Nanobody design against a DjlA N-terminal domain protein

The target was a co-chaperone DjlA N-terminal domain-containing protein from Bacteroidota, possibly a single domain of the full protein.

Target sequence: MDYQEFFIETGRLFYAVAMADGEVQPSEQSLILDIIRRNLKELESSSDAFGTANAYYTEFEMERLIDFKVEPIEAFNSFVDFATENLSDISPELRLQLLQMAENVAESWNGVEHSEHDLLERLKKTLGVK

Starting nanobody (VHH), 126 residues: QVQLVESGGGLVQAGGSLRLSCAVSGRTVRRYSTGWFRQAPGKEREFVAGILAYRDKTYVADSAKGRFTISRDNAKNSVYLQMDSLKPEDTALYYCAAVPALFLDDPDNPGNYQYWGQGTQVTVSS

Here is the predicted structure of the unmutated complex.
């Protein structure tokens, strides 16, 4: 598995879950990025397989997706296609971490909306996690 | 890995039509923003048309507007360039290019594309 691509696609996943119900106001962009940085820090702390330089790809991709106003569903579908093509390279442990991080991002917005719930259910199916 | 293979080039008379195909292998085509570029002898490679990953947003160079149409067929894992009302100045080697990006900041810039095909020759006679 290409770890650079993995971190880019993880950024697309987090963007999609954070932005599922609409555009973020400029004043809210810093808050969303802070939530994601905290989750990436937890991921980096839990695994030596991830270099610090690789984690910056996630954040950078999210900033560009916000700037270009990419539709959340398109970013989500990109992650799904990547994960489907590489599923055997994503360990069961990493799949659970990805799901937990996506849930944390979704919950950090005042509750989980209908759109985010649908995305989280699709993520569970894609990763083969209950 | 992604591999791009162009086909459909050939010799055609001015006013005629051709359809170029870019077959994508190794990955699903919808993941990629895709562009067509062309290069005539002694000239720089120039953008012709592009299409974004996952959506129908397209870009067409001014020289091709109204004559060329880019499209994607996910079932055939391919991108197409329909070229109508061909002119002798359309004579060039046509390249398919792709990048796994959900946006194109500058679709005209070849440096924004990561994967390239080998090209297919289009020759338009007067």

Numbering runs sequentially along each chain, not by an antibody scheme. The site on the target was mostly helical and rich in acidic residues, including Glu5, Glu9, Glu74, Asp81 and Glu85. It also held the basic Arg12 and Arg64 and the nonpolar Ile8, Leu65, Phe68, Val70 and Phe82.

All structures and binding outcomes here were predicted by computation, not observed. Each step altered the parent, meaning the best design up to that point. Changes always refer to the nanobody.

Step 1. Arg30His replaced a CDR1 arginine that formed a salt bridge with target Asp81. Against the parent, the change was predicted to leave a poorer binder. The variant could not be placed reliably on the target, so its contacts were unknown. Histidine, shorter and mostly uncharged, may have been less able to engage Asp81.

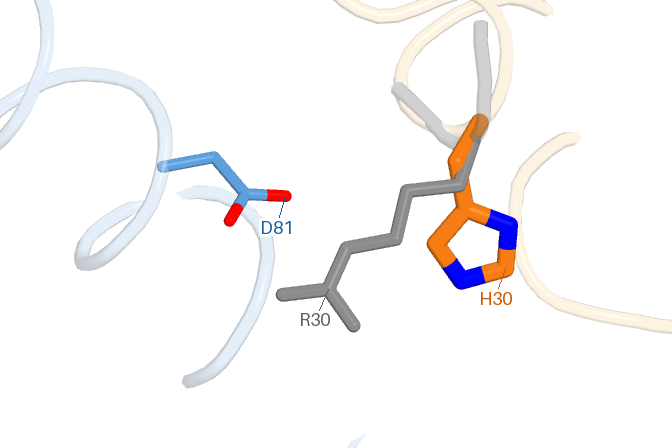
Arg30His beside target Asp81, with the old side chain in gray, the new in orange and target residues in blue. In every panel, a dashed line is a polar contact in that particular model; the text counts only contacts that most of the models share.

Step 2. Thr28Ser altered a CDR1 residue whose backbone hydrogen-bonded to target Glu85. The predicted effect on binding was about neutral. Ser28 only grazed Glu85, and the salt bridge from binder Arg55 to target Glu74 also disappeared. Neither contact appeared essential, and the parent was retained.

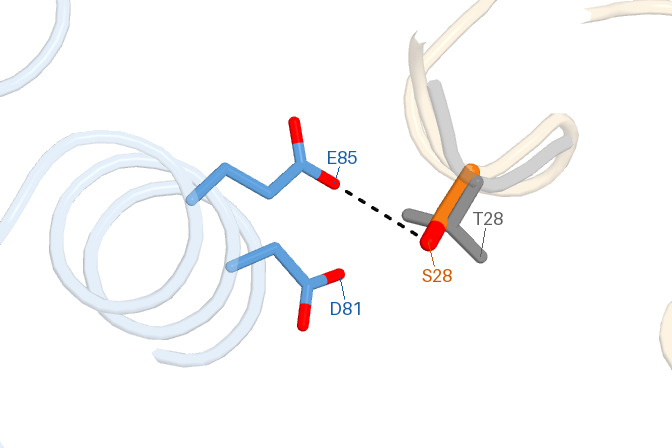
Thr28Ser with target Asp81 and Glu85.

Step 3. Arg55Gln changed a CDR2 arginine that lay against target Glu74 and formed a salt bridge with it. Under this change, modelled binding was better, and the variant became the parent. Gln55 still rested on Glu74, without the charge pairing. An exposed salt bridge can barely repay the cost of shedding water and ordering a long side chain, which may explain the preference for glutamine.

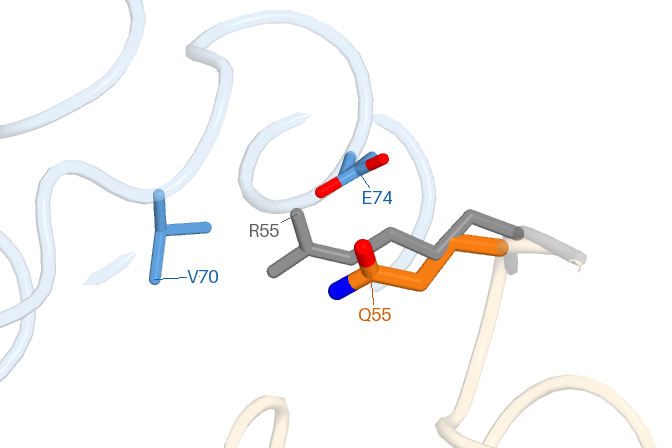
Arg55Gln with target Val70 and Glu74.

Step 4. Pro100Tyr/Phe103Tyr changed two CDR3 residues. The backbone of Pro100 had hydrogen-bonded to target Arg12, while Phe103 had contacted Arg64, Leu65 and Phe68. The pair was predicted to give a better binder and was carried forward. Tyr100 kept the backbone bond, lay across Glu5, Ile8 and Glu9, and hydrogen-bonded to Glu9. Tyr103 stayed against Arg64 and Phe68 and added a hydrogen bond to Arg64. Elsewhere, binder Arg27 gained a salt bridge to Asp2, while binder Arg31 lost one to Glu9. A ring carrying a hydroxyl plausibly suited this mixed nonpolar and charged surface, though neither change could be credited alone.

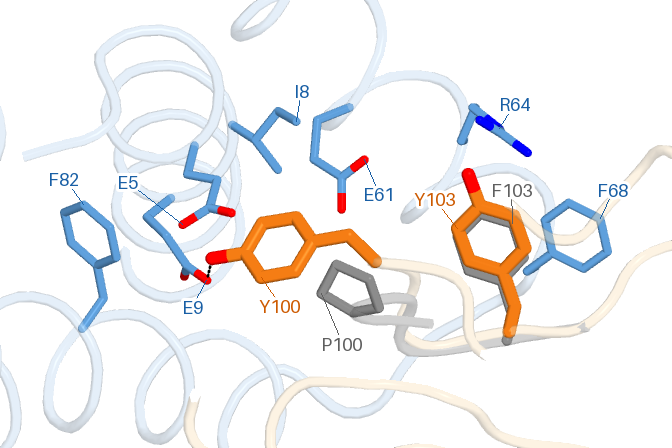
Pro100Tyr/Phe103Tyr with target Glu5, Ile8, Glu9, Arg64 and Phe68.

Step 5. Arg31Thr/Tyr54Arg altered CDR1 and CDR2 together. Arg31 had formed salt bridges with target Glu5 and Glu85 and lain against Asp81 and Phe82. Tyr54 had contacted Glu74, Asn77 and Ser78 and hydrogen-bonded to Asp81. The computed effect on binding was roughly neutral, so the parent stayed. Thr31 made no lasting contact, while Arg54 formed a salt bridge with Asp81, hydrogen-bonded to the Glu74 backbone and still touched Asn77 and Ser78. The new arginine may have offset the loss of the old one.

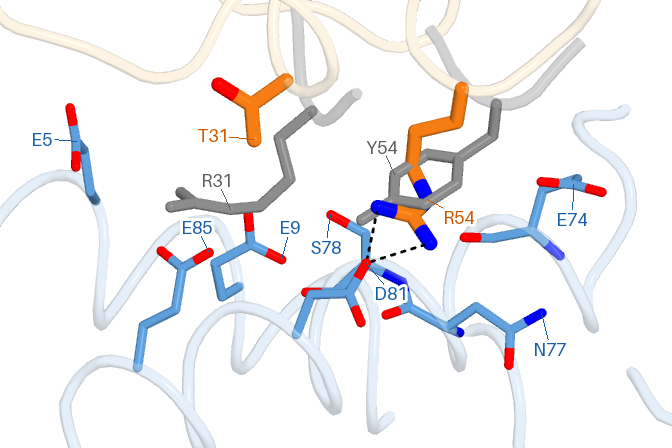
Arg31Thr/Tyr54Arg with target Glu5, Glu74, Asn77, Ser78, Asp81 and Glu85.

Step 6. Asp105Glu lengthened a CDR3 side chain that rested on target Phe68. Predicted binding was essentially unaffected, and the change was not kept. Glu105 retained the Phe68 contact and reached Arg64 to form a salt bridge. That pairing may have been too exposed to water to add much.

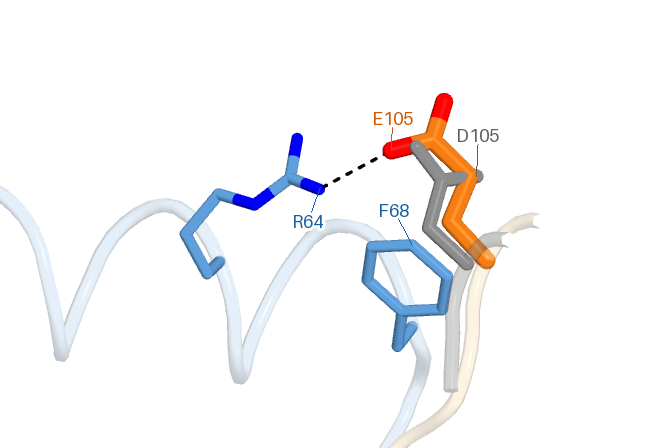
Asp105Glu with target Arg64 and Phe68.

Step 7. Ala101Pro replaced a CDR3 alanine that only brushed target Arg12. Against the parent, it was predicted to leave a far poorer binder. No dependable model of the complex emerged. Proline restricts the backbone and removes its amide hydrogen, so it may have distorted the loop that presented Tyr100 and Leu102.

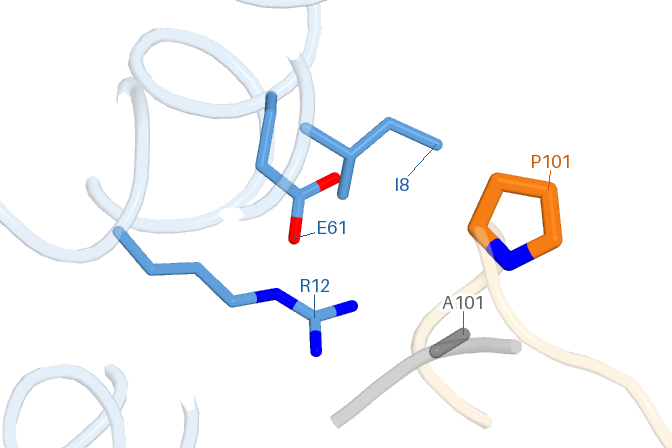
Ala101Pro laid onto the parent's pose, with target Ile8, Arg12 and Glu61.

Step 8. Tyr100Gln/Leu102Ile changed two CDR3 residues. Tyr100 had covered target Glu5, Ile8 and Glu9, with hydrogen bonds to Glu9 and Arg12. Leu102 had sat among Arg12, Leu65, Val70 and Ala75. The predicted effect on binding was detrimental, and the pair was dropped. Gln100 offered only a hydrogen bond to Glu5, and Ile102 no longer reached Val70. Nearby, binder Tyr103 traded its bond to Arg64 for one to Glu61, and binder Asp105 left Phe68. Reduced nonpolar contact was a likely cause, but the two changes were not separated.

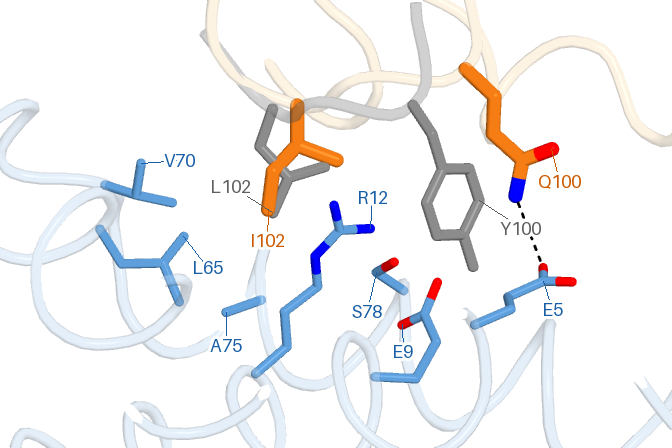
Tyr100Gln/Leu102Ile with target Glu5, Glu9, Arg12, Leu65, Val70 and Ala75.

Step 9. Arg30Tyr replaced the CDR1 arginine paired with target Asp81. Under this change, modelled binding was about the same, and the parent was retained. Tyr30 lay against Asp81 and hydrogen-bonded to it, while binder Arg31 picked up a salt bridge to the same residue. Taken with the histidine result, this suggested that position 30 needed reach and a hydrogen-bond donor more than a charge.

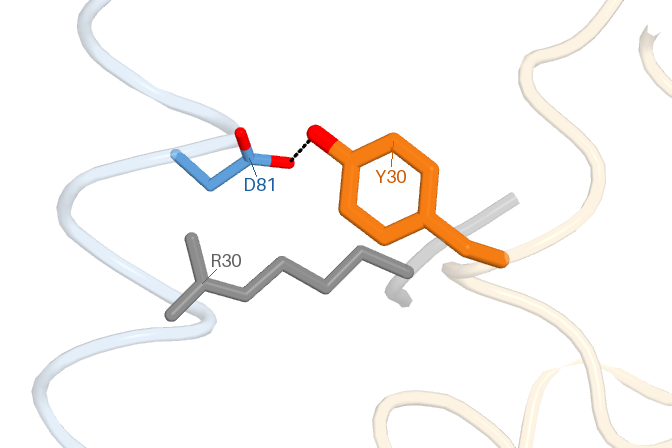
Arg30Tyr with target Asp81.

Step 10. Thr28Tyr put a large aromatic residue where threonine had hydrogen-bonded to target Glu85. The change was predicted to leave an essentially unchanged binder and was not adopted. Tyr28 leaned on Glu85 without the hydrogen bond, and the contacts from binder Arg27 to Asp2 and binder Tyr100 to Glu9 were diminished or lost. The added surface may simply have balanced these losses.

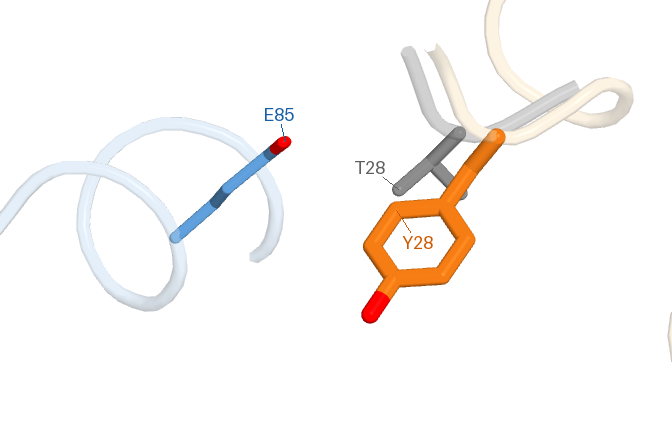
Thr28Tyr with target Glu85.

Step 11. Thr28Phe replaced the same Glu85-bonded threonine with a ring lacking a hydroxyl. Its computed effect was about neutral, so Thr28 stayed. Phe28 also rested against Glu85. With serine, tyrosine and phenylalanine all tolerated, this position seemed to depend little on size or polarity.

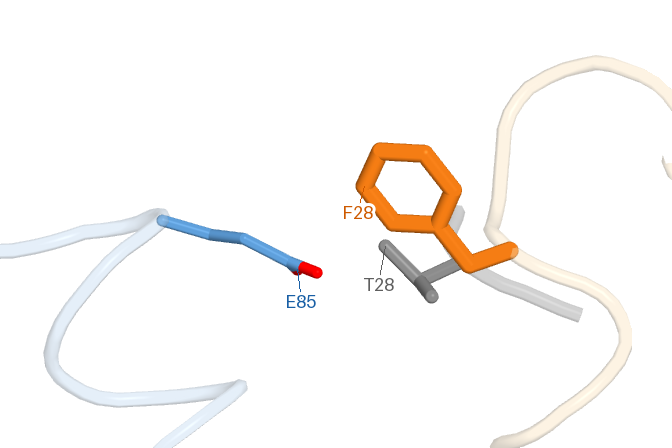
Thr28Phe with target Glu85.

Step 12. Tyr100Leu/Leu102Tyr exchanged the residue types at two CDR3 positions. Tyr100 had spanned target Glu5, Ile8 and Glu9, and Leu102 had nestled among Arg12, Leu65, Val70 and Ala75. Predicted binding was far worse, and the pair was discarded. The variant's placement was too uncertain to assign contacts. Leucine could not have supplied the hydroxyl bond to Glu9, and tyrosine may have been too bulky at 102, so either change could have been responsible.

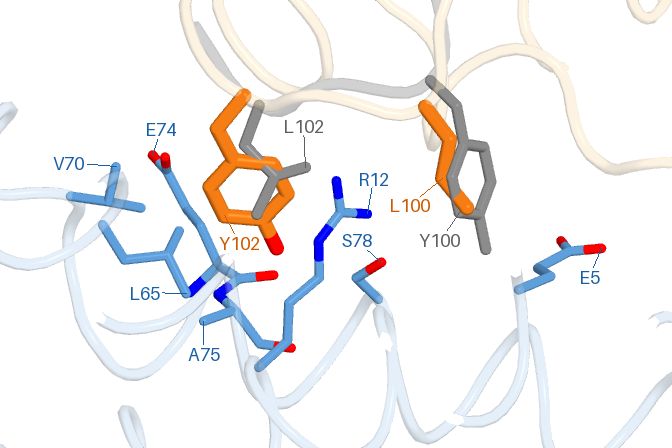
Tyr100Leu/Leu102Tyr with target Glu5, Arg12, Leu65, Val70 and Ala75.

Step 13. Arg31Asn shortened the CDR1 residue that bridged to target Glu5 and Glu85 and lay against Asp81 and Phe82. Against the parent, it was predicted to leave a much poorer binder, and it was not kept. Asn31 made only glancing contact with Asp81 and Glu85. A short, neutral side chain apparently could not serve this acidic cluster. Threonine had been tolerated here in step 5, but alongside Arg54, which may have compensated.

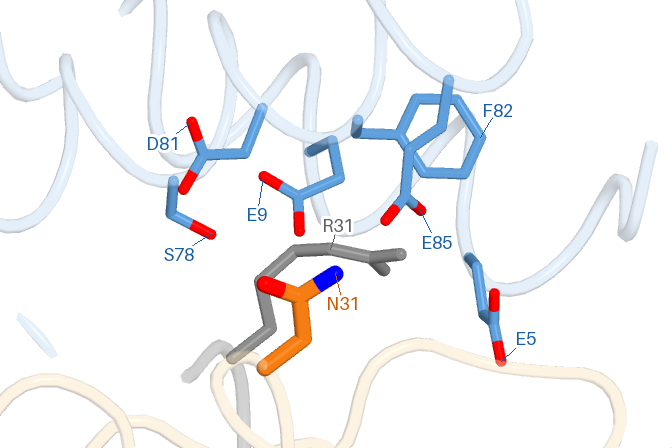
Arg31Asn with target Glu5, Asp81, Phe82 and Glu85.

Step 14. Leu102Glu introduced a charge where leucine had contacted target Arg12, Leu65, Val70 and Ala75. The modelled effect on binding was strongly detrimental, and the parent stood. Glu102 touched only Arg12, without a salt bridge, and binder Tyr54 and Gln55 lost their contact with Glu74. The carboxylate was probably a poor match for the nonpolar patch that leucine had covered.

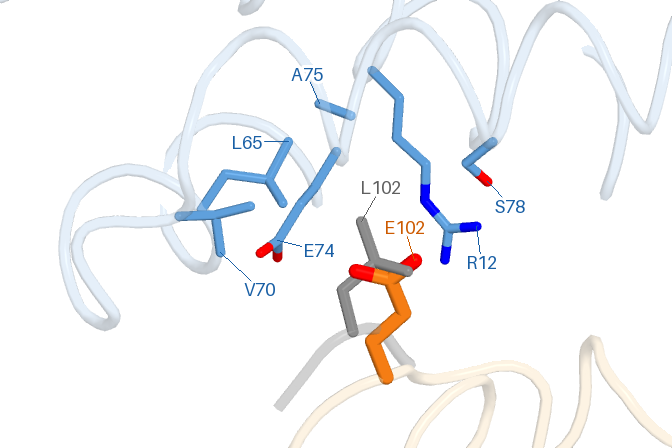
Leu102Glu with target Arg12, Leu65, Val70 and Ala75.

Step 15. Arg27Gly removed a CDR1 side chain that formed salt bridges with target Asp2 and Glu5. Under this change, predicted binding was better, and the variant became the parent. Gly27 made no lasting contact itself. However, binder Arg30 gained a salt bridge to Glu85 and settled against Asp81, and binder Arg31 gained a salt bridge to Asp81, while CDR2 loosened its contact with Glu74 and Asn77. Glycine may have freed CDR1 to seat its remaining arginines more favorably.

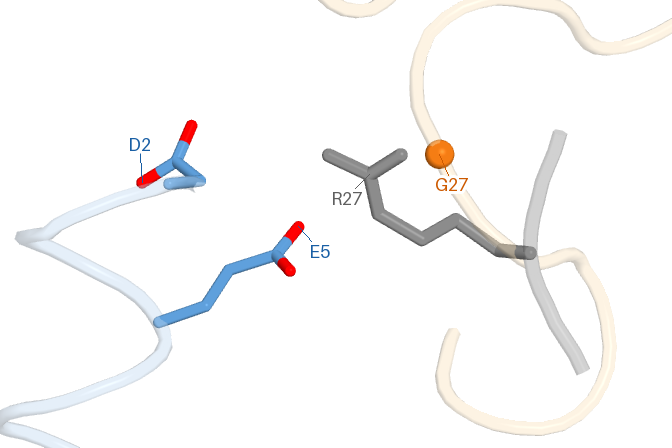
Arg27Gly with target Asp2 and Glu5.

Step 16. Arg31Lys/Gln55Arg altered CDR1 and restored the original CDR2 residue. Arg31 had formed salt bridges with target Asp81 and Glu85, hydrogen-bonded to the Asp81 backbone and lain against Phe82. Gln55 had hydrogen-bonded to Glu74. The pair was predicted to give a far poorer binder and was dropped. Lys31 kept only the Glu85 salt bridge. Arg55 paired with Glu74 again, and binder Tyr103 lost its hold on that residue. Lysine lacks arginine's flat, multi-donor head group, which may have mattered, but Arg55 had already been disfavored in step 3 and could have shared the blame.

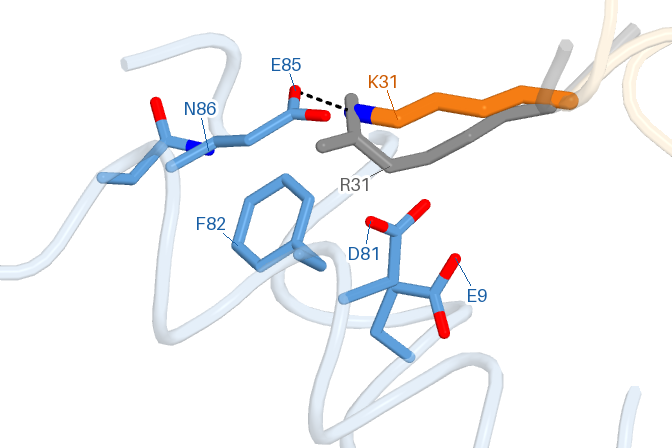
Arg31Lys with target Asp81, Phe82 and Glu85.

Step 17. Arg31Gln replaced the arginine engaging target Asp81, Phe82 and Glu85 with a neutral amide. The computed effect on binding was strongly detrimental, and the parent was retained. The variant had no reliable placement on the target. As with asparagine, the loss of charge and reach was the likely cause.

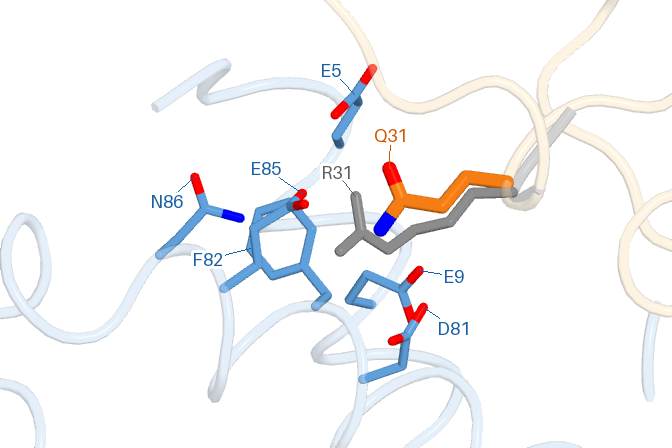
Arg31Gln laid onto the parent's pose, with target Asp81, Phe82 and Glu85.

The best design was the one from step 15, carrying Arg27Gly/Arg55Gln/Pro100Tyr/Phe103Tyr. It was predicted to bind far better than the starting nanobody, with a confidently modelled interface.

Final sequence: QVQLVESGGGLVQAGGSLRLSCAVSGGTVRRYSTGWFRQAPGKEREFVAGILAYQDKTYVADSAKGRFTISRDNAKNSVYLQMDSLKPEDTALYYCAAVYALYLDDPDNPGNYQYWGQGTQVTVSS

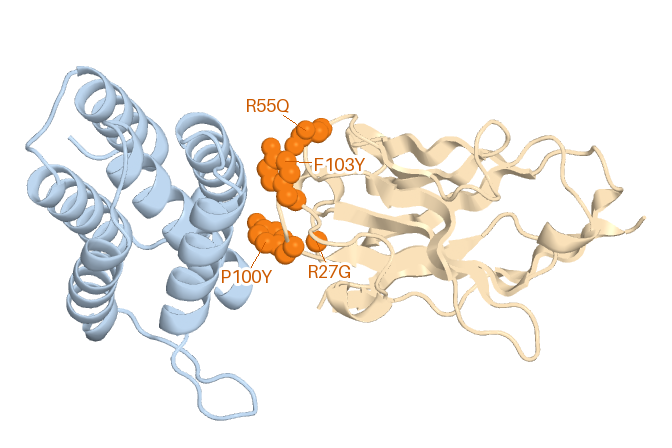
The final complex, with the target in pale blue, the binder in pale orange and side chains that differ from the start as orange spheres.

The predictions favored a binder that met target Asp81 and Glu85 with long hydrogen-bond donors. Arginine at binder position 31, which also covered Phe82, was the clearest preference. Arginine or tyrosine served at 30, and Tyr54 added hydrogen bonds to Ser78 and Asp81. In CDR3, they favored the pairing of Tyr100, across target Glu5, Ile8, Glu9 and Arg12, with Tyr103, which ended up against Phe68, Val70 and Glu74. Leucine remained the preferred residue at 102, although it contacted only Arg12 in the final model. Position 28 tolerated varied side chains, and either acidic residue served at 105.

The predictions disfavored histidine at 30, a neutral amide at 31, proline at 101 and a carboxylate at 102. Despite the site's acidity, they also did not reward every salt bridge: glycine at 27 and glutamine at 55 were both preferred to arginine. Positive charge was favored mainly where it could engage Asp81 and Glu85 together.